Side Chains at the Interface of a Minibinder and a DUF6998 Protein

The target is a DUF6998 domain-containing protein from an unclassified Amycolatopsis, possibly one domain of it. Every structure and binding effect here comes from computation, not measurement.

Target sequence: MDTDSLRAASVPDLLGYYAAILQELRRREVIRTGNAPLGDYAEYLTARVYEGELEPNSVKSYDLESKDGKRVQVKARIVGPNTGAGAIFSVFRSFDFDIAVLIAFDHATYEVLWAREVPAADIEAAGSFSAHVNGHRIRIAAGKHLGTDITPRFKAILSA

Starting binder: DDEEAEAEIAAAQKEFKEFMERAEKAAKEGDGSITLFDVLLKIINFHNFLETYGRTELFYAFFQ

The predicted pose of the binder on its target:
């Protein structure tokens, strides 16, 4: 279906193909919303790693509660060769959570490149406040060195 | 810096637009160098990028 399908594809056809992919991911319960899928996928993986329960969307200031009762905020970003040194995770609007999980995914394969478990206080200390977005920014490069390396835990659930 | 973020978004929009134009041209000319998988990967990456910056309206606007 590769090259011949593209040649026949209109813009509506391309949008239809993308919508079908998202619908199948929702059917598999890998994603839960109609939003861009990375955040939902990252939350799905993190819930499996922490044996936790995802919170309903837009209800809590954190994404899931771990088996041990930790409130977890998940941040994910696609990373590739053109990702600049100043690239950020999405802003933190509050620190009303116990730990953040920061995950970088490969832009071509969507494999987990690295993941970090970081206490909320360490995110707040390492980040910088931006009045424009009314929140704290943290760069991907800075996040890669915070907290505890939990990359192997993510790779283990993906290879099971 | 907010200006850096806007510059990144503008660059991503330009790159995405140019890629989609190349893909459409390649398809019309029967050139198989850009596959459906390549196009879909660019679409999902652009969507995720815009979500990171809270600008997904720009994703939907591109296809209108």
């Amino acid at each position: 279906m590769d090259t011949d399908s593209l040649r026949a594809a209109s813009v509506p056809d391309l949008l239809g193909y993308y919508a079908a992919i998202l619908q199948e991911l929702r059917r598999r319960e890998v994603i839960r919303t109609g939003n861009a899928p990375l955040g939902d996928y990252a939350e799905y993986l993190t819930a499996r790693v922490y044996e936790g329960e995802l919170e309903p969307n837009s209800v809590k200031s954190y994404d899931l509660e771990s088996k041990d009762g930790k409130r977890v905020q998940v941040k994910a970003r696609i990373v590739g060769p053109n990702t600049g040194a100043g690239a950020i995770f999405s802003v933190f609007r509050s620190f009303d959570f116990d730990i953040a999980v920061l995950i970088a995914f490969d832009h071509a394969t969507y494999e987990v490149l690295w993941a970090r478990e970081v206490p909320a206080a360490d995110i707040e200390a390492a980040g910088s406040f931006s009045a424009h977005v009314n929140g704290h920014r943290i760069r991907i490069a800075a996040g890669k060195h915070l907290g505890t390396d939990i990359t192997p835990r993510f790779k283990a659930i993906l290879s099971a | 810096d907010d200006e850096e973020a806007e510059a990144e978004i503008a660059a991503a929009q330009k790159e995405f637009k140019e890629f989609m134009e190349r893909a459409e041209k390649a398809a019309k000319e029967g050139d198989g160098s850009i596959t459906l998988f390549d196009v879909l990967l660019k679409i999902i990456n652009f969507h995720n990028f815009l979500e990171t910056y809270g600008r997904t309206e720009l994703f939907y606007a591109f296809f209108q």

The 64-residue binder has three helices. Helix 2 makes most of the contacts, running from target Leu6 past Tyr18 to Pro37 and Tyr110. Helix 1 reaches target Arg7, His132 and Arg137, while helix 3 meets target Val11, Leu15 and Tyr18. Each variant is compared with the working design, the best so far. Residues are the binder's unless marked as the target's.

Is I44M/N48Y/F63V likely to improve, impair or maintain binding? Result: Likely to impair it greatly. In helix 2, Ile44 rests against target Tyr18, Pro37 and Tyr110, and Asn48 hydrogen-bonds to target Tyr110 and the Leu38 backbone. Phe63 in helix 3 covers target Val11 and Leu15. The variant cannot be placed reliably. Tyrosine may crowd the site and valine may fall short, but their effects are inseparable.

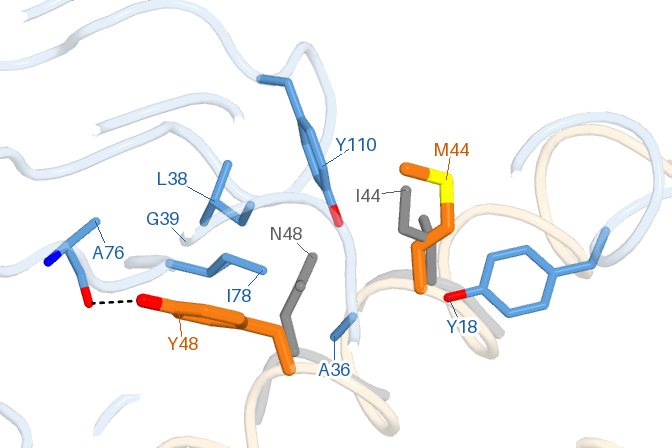
N48Y and I44M near target Tyr18, Leu38 and Tyr110, with old side chains gray, new ones orange and target residues blue. The close-ups each come from a single predicted structure, whose polar contacts are dashed; the text follows the consensus of the predictions, so the two can differ.

Where does A11R/I43M/E51D stand relative to the working design? Result: Ahead in predicted binding, so all three substitutions carry forward. In helix 2, Met43 keeps isoleucine's contact with target Tyr18 and adds target Leu14, while Asp51 meets target Ala36 as glutamate did. Position 11 in helix 1 makes no lasting contact either way. Methionine's reach plausibly helps, though it is not tested alone.

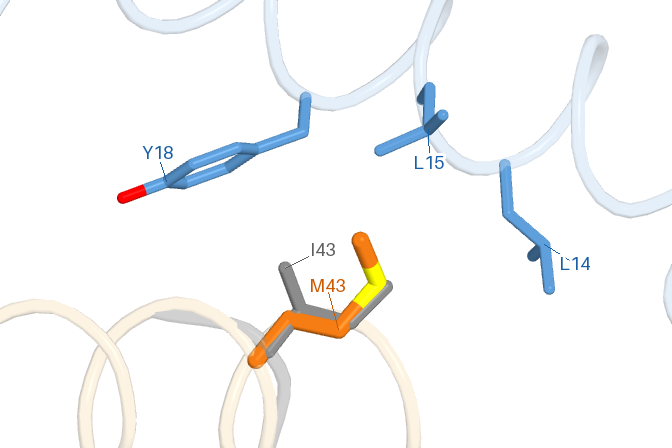
I43M beside target Leu14, Leu15 and Tyr18.

What is the predicted effect of L40Q on binding, in brief? Result: Strongly negative. Leu40 in helix 2 lies against target Tyr17 and Tyr18, and with glutamine no dependable binding arrangement emerges. Burying a polar amide among these rings probably costs hydration without repaying it in hydrogen bonds.

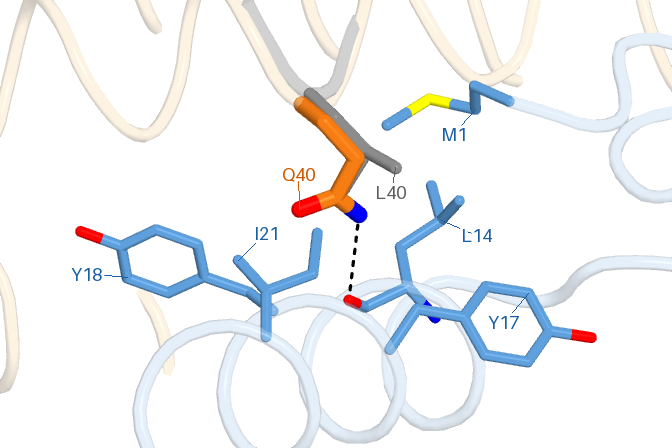
L40Q among target Leu14, Tyr17, Tyr18 and Ile21.

Would dropping K28L/I34R/L41F mean missing a better binder? Result: No, predicted binding declines. Position 28 in helix 1 only grazes target Arg7 with either side chain, and Arg34 in the loop loses isoleucine's faint touch on target Leu6. In helix 2, Phe41 meets target Ala108 and Tyr110 just as leucine does. Such small differences leave the decline unexplained.

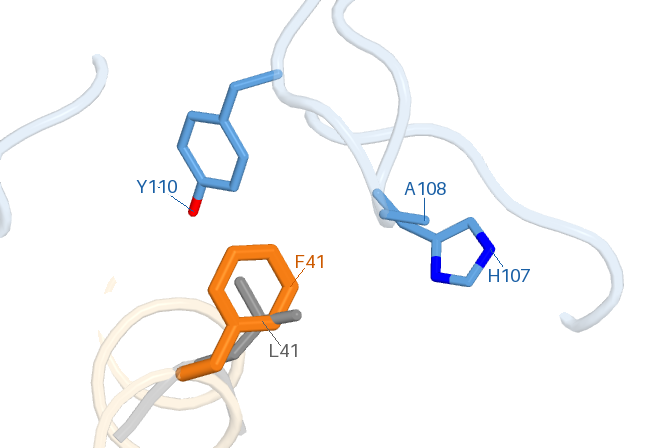
L41F beside target His107, Ala108 and Tyr110.

Would A12G compromise the binder's hold? Result: Unlikely; the hold is predicted to tighten, and Gly12 joins the working design. Neither alanine nor glycine at this helix 1 position has a lasting target contact, and Met43 even loses target Tyr18. Glycine usually destabilizes helices, and the contacts do not account for the gain.

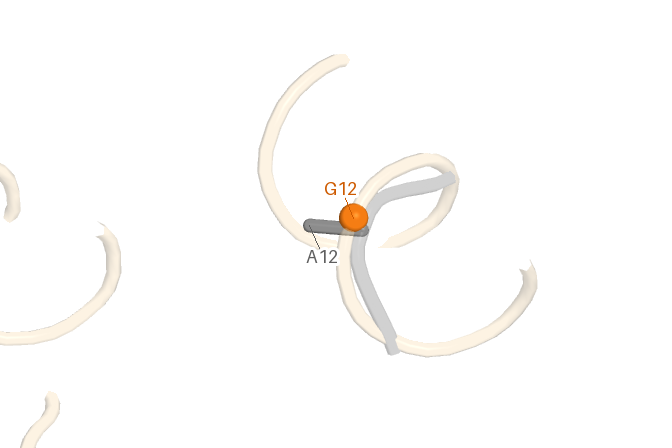
A12G, with no target residue near enough to draw.

Should we expect A27F/T35I/L36V to improve, impair or maintain binding? Result: A severe impairment is expected. Ala27 in helix 1 nestles against target Leu6 and Arg7, with a backbone hydrogen bond to the latter; phenylalanine only brushes the surface. Ile35 in the loop loses threonine's light contacts, and Val36 in helix 2 loses target Met1. Although Leu40 and Met43 gain contacts, the fit around target Leu6 seems to suffer.

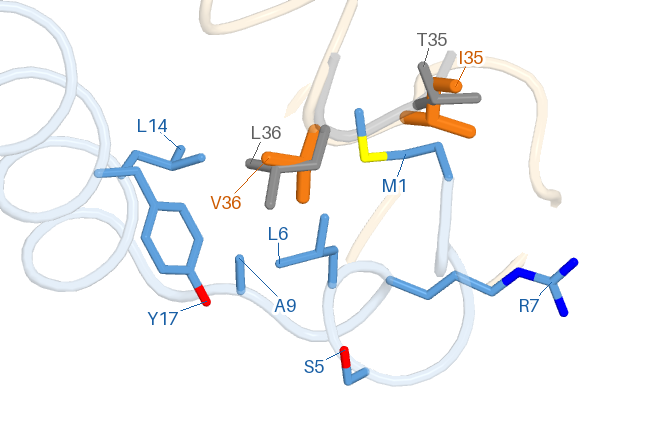
L36V and T35I near target Met1, Leu6 and Tyr17.

How does I44M alone compare with the working design? Result: It comes out ahead in predicted binding and is kept. Met44 has isoleucine's partners, target Tyr18, Pro37 and Tyr110. Nearby, Leu40 gains target Tyr18 and Met43 gains target Leu15 and Tyr18, while Ala27 loses its hydrogen bond. A flexible, unbranched chain may let helix 2 settle better. This suggests that N48Y, F63V or the combination caused the first variant's decline.

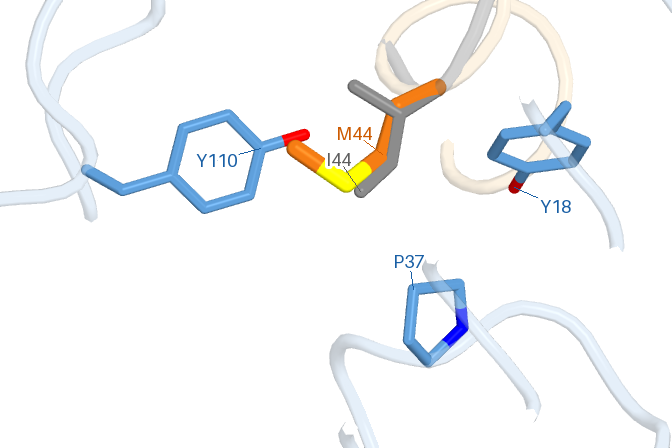
I44M among target Tyr18, Pro37 and Tyr110.

In brief, what effect is predicted for A23E/L41R/M44F? Result: Strongly negative. Glu23 in helix 1 loses alanine's slight contact with target Leu6. Arg41 keeps leucine's partners and adds a hydrogen bond to the target Ala108 backbone, and Phe44 additionally reaches target Ile78. However, Asn48 loses its bond to target Tyr110, and Ala27 slips off target Leu6. Added bulk may displace the helix, so new contacts need not mean a better fit.

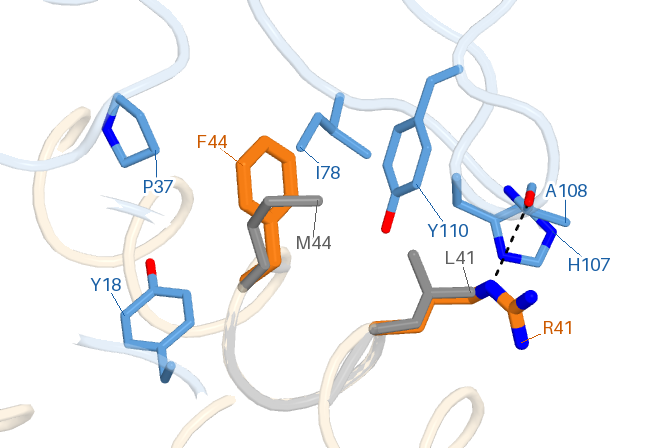
M44F and L41R near target Pro37, Ile78, Ala108 and Tyr110.

Would discarding H47R cost us a better binder? Result: No, predicted binding falls sharply. His47 in helix 2 sits against target Tyr18 and Ala36 and hydrogen-bonds to that tyrosine. The arginine variant has no trustworthy placement. A long, charged chain probably cannot reproduce the fit of a compact polar ring.

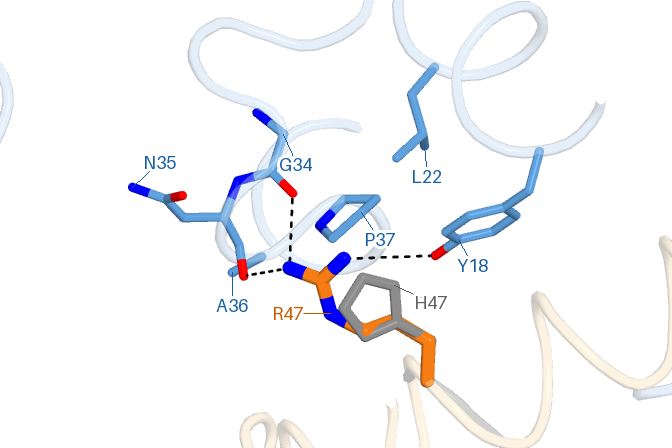
H47R near target Tyr18, Asn35 and Ala36.

Is L40F likely to compromise the hold? Result: Yes, the modelled hold weakens. Phenylalanine retains target Tyr17 and Ile21 but trades target Tyr18 for Met1 and Leu14. Leu36 also loses target Tyr17, and Met43 loses target Leu15. The penalty is milder than with glutamine, suggesting that this site needs hydrophobicity first and leucine's shape second.

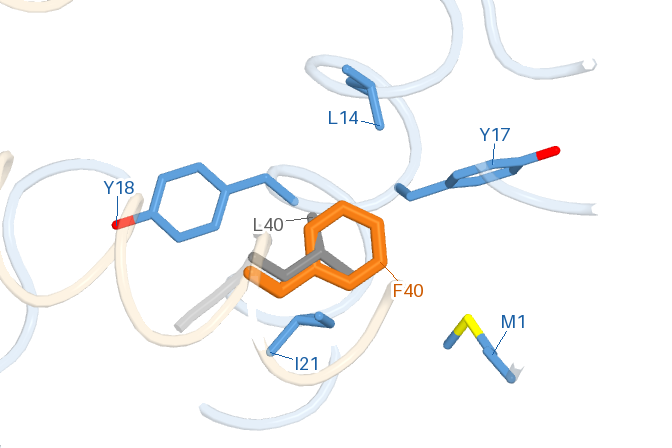
L40F among target Met1, Leu14, Tyr17 and Ile21.

Does F59E seem likely to improve, impair or maintain binding? Result: Likely to impair it greatly. Phe59 in helix 3 leans on target Tyr18, whereas glutamate finds no stable partner. A carboxylate is presumably a poor replacement for a ring covering an aromatic surface, and may also disturb the binder's own packing.

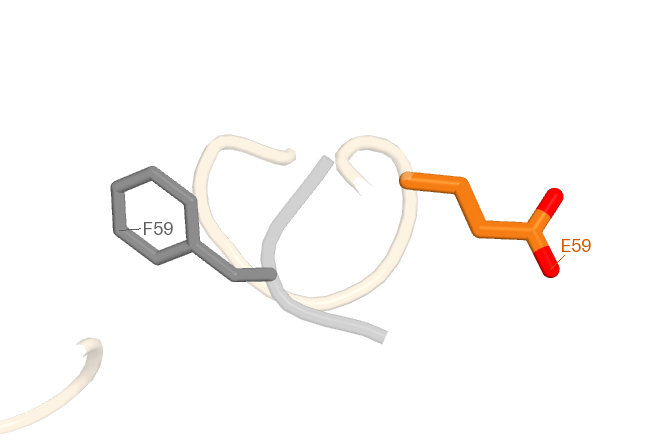
F59E, with the old binder overlaid on the new pose and no target residue close enough to draw.

Where does N45L/H47F/Y60F stand against the working design? Result: Far behind in predicted binding. Asn45 in helix 2 hydrogen-bonds to target Tyr110 and the His107 backbone, and His47 to target Tyr18. Tyr60 in helix 3 has no persistent target contact. The variant's placement is uncertain, but leucine and phenylalanine side chains cannot form those bonds, a plausible shared cause.

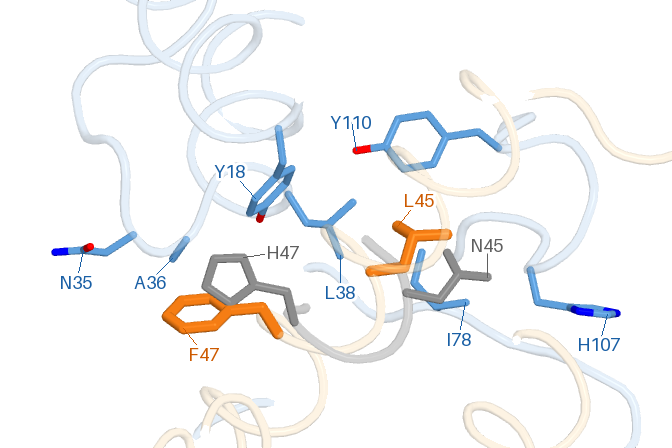
H47F and N45L near target Tyr18, His107 and Tyr110.

What is the computed effect of I34D/L36Q/F59V, in short? Result: Strongly negative. Asp34 gains a salt bridge to target Arg7, and Gln36 bonds to that residue's backbone while giving up target Met1, Ser5 and Tyr17. Val59 loses target Tyr18, and Ala27 loses target Leu6 and Arg7. The new polar links apparently cannot repay the lost packing.

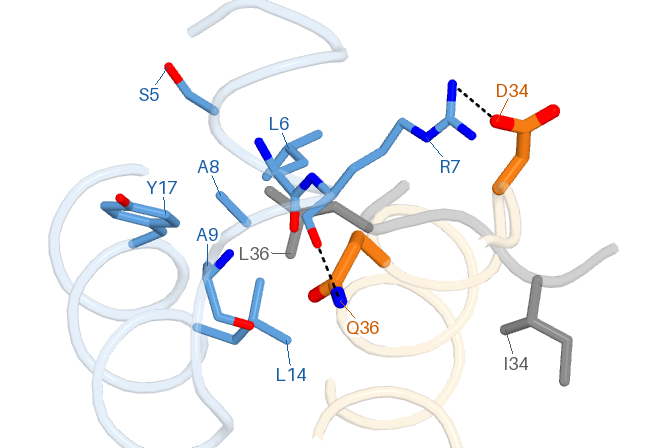
L36Q and I34D near target Leu6, Arg7 and Leu14.

Would leaving out D2S/G30V/F37K mean overlooking a better binder? Result: No, predicted binding is about the same, and the working design stands. In helix 1, Ser2 keeps target His132 but loses aspartate's bond to target Ser130 and salt bridge to target Arg137. Val30 in the loop gains target Arg7, while position 37 in helix 2 still just skims target Met1. Either these contacts matter little or the changes cancel.

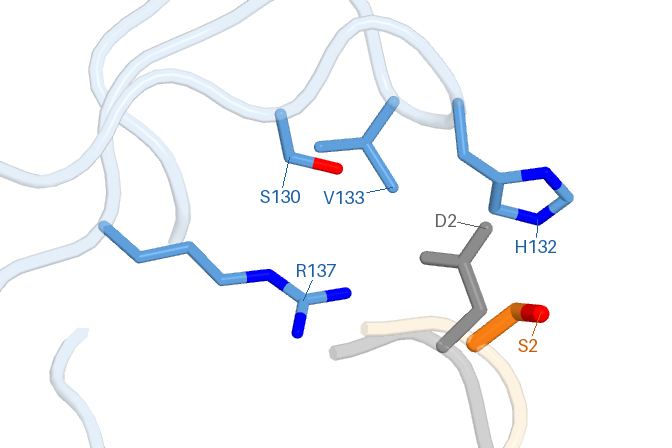
D2S near target Ser130, His132 and Arg137.

Would M43I/D51Y/T52V loosen the hold? Result: Yes, a weaker hold is predicted. Along helix 2, Tyr51 adds a hydrogen bond to target Asn35, and Val52 adds target Phe89. Ile43, however, loses target Leu14 and Leu15, and Leu40 loses target Tyr18. This fits a preference for methionine at 43, without isolating it.

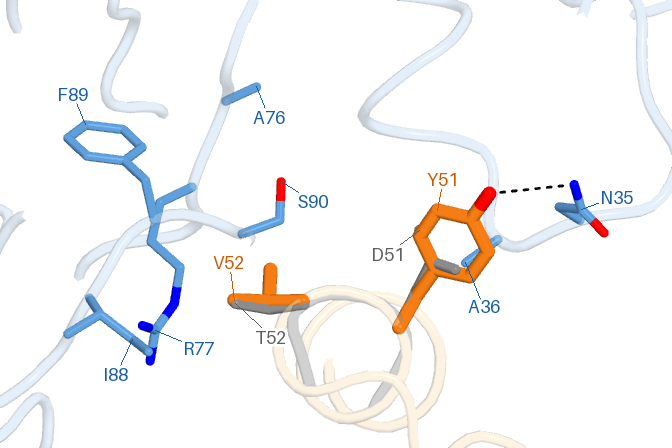
T52V and D51Y near target Asn35, Ala36, Arg77 and Phe89.

Would you expect E4W to improve, impair or maintain binding? Result: Likely to maintain it, so Glu4 stays. This helix 1 glutamate forms a salt bridge with target Arg139. Tryptophan instead lies against target Gly86 and Ala87, and Thr52 gains a hydrogen bond to target Arg77. One peripheral interaction seems to replace another.

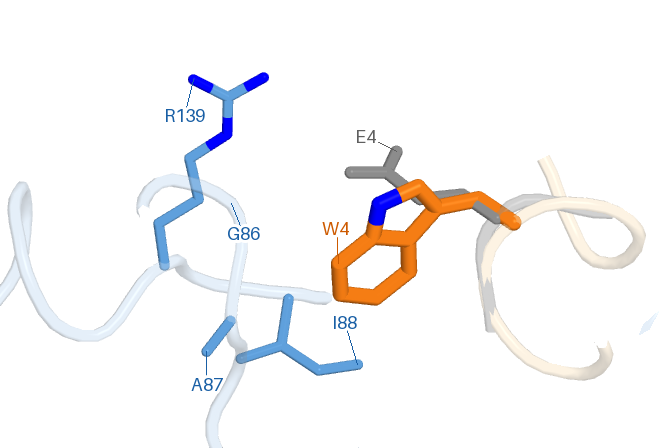
E4W near target Gly86, Ala87 and Arg139.

Where would you place E15D/M44L/N48S relative to the working design? Result: Far behind in modelled binding. Asp15 in helix 1 hydrogen-bonds to target Asn82, which glutamate merely touches, and Leu44 keeps methionine's partners. Ser48 loses target Pro37 and asparagine's bonds to target Leu38 and Tyr110. Serine's short reach is the leading suspect, though the other substitutions may contribute.

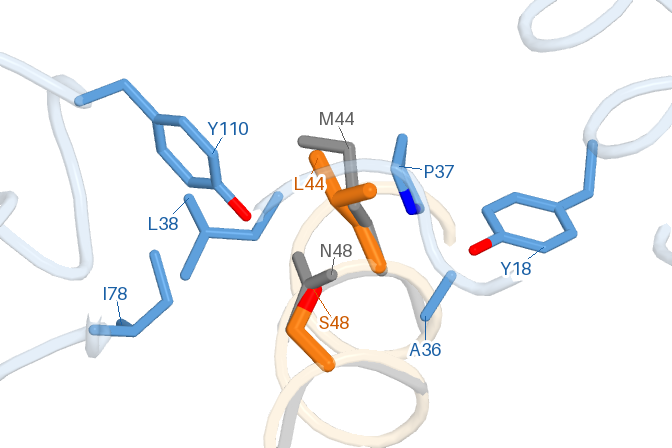
N48S and M44L near target Pro37, Leu38 and Tyr110.

What is the predicted effect of F59Y? Result: Neutral, and Phe59 remains. Tyrosine preserves the contact with target Tyr18 that both glutamate and valine lose. The ring appears to be what counts, with the hydroxyl tolerated.

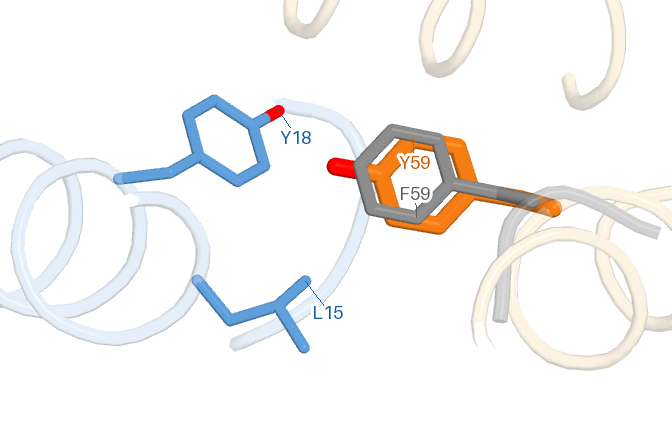
F59Y beside target Leu15 and Tyr18.

Would setting L36Y aside mean missing a better binder? Result: No, computed binding declines. Tyrosine keeps target Leu6 and Tyr17 and gains target Leu14, but loses target Met1 and Ser5. The valine and glutamine variants also lose target Met1, so leucine may best fit this corner.

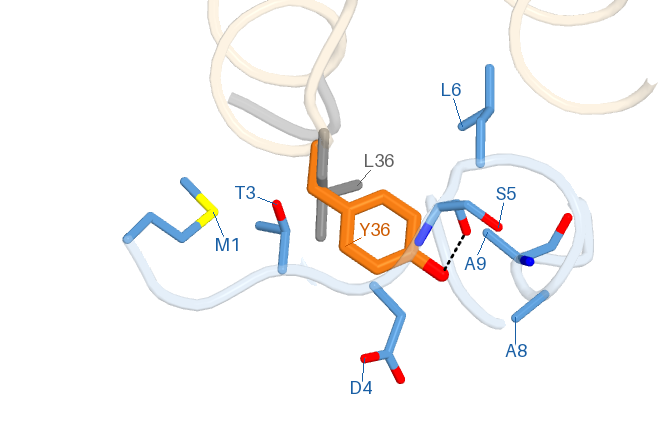
L36Y near target Met1, Ser5 and Leu6.

The best design overall carries A11R/A12G/I43M/I44M/E51D. It is predicted to bind far better than the start, with a confidently modelled interface.

Final binder: DDEEAEAEIARGQKEFKEFMERAEKAAKEGDGSITLFDVLLKMMNFHNFLDTYGRTELFYAFFQ

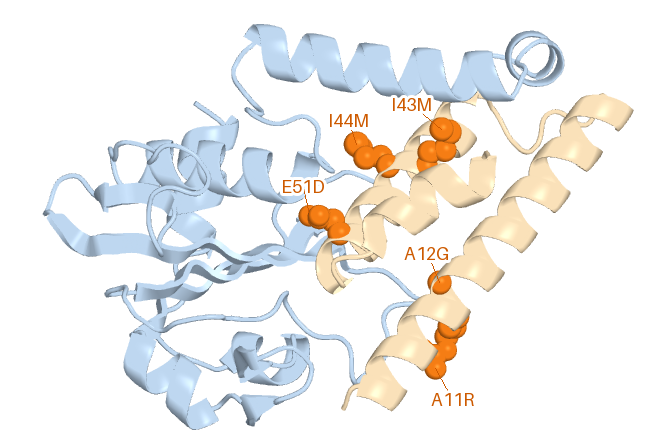
The final complex, with the target pale blue, the binder pale orange and side chains that differ from the start as orange spheres.

What does this target want? The predictions favor a hydrophobic helix 2 face against target Leu6, Leu14, Tyr17 and Tyr18, with leucine at 36 and 40 and methionine at 44 and, less certainly, 43. Target Tyr18 is the hub, also meeting His47 and an aromatic ring at 59. Beside this patch, they favor keeping His47, Asn45 and Asn48 as hydrogen-bond partners, although the asparagines are changed only in combinations. Gly12 is favored for reasons the contacts do not reveal, and the salt bridges at 2 and 4 appear replaceable. The predictions argue against polar side chains at 40, charge at 47 or 59, larger rings at 36 or 40, and trading central packing for new contacts at the edge.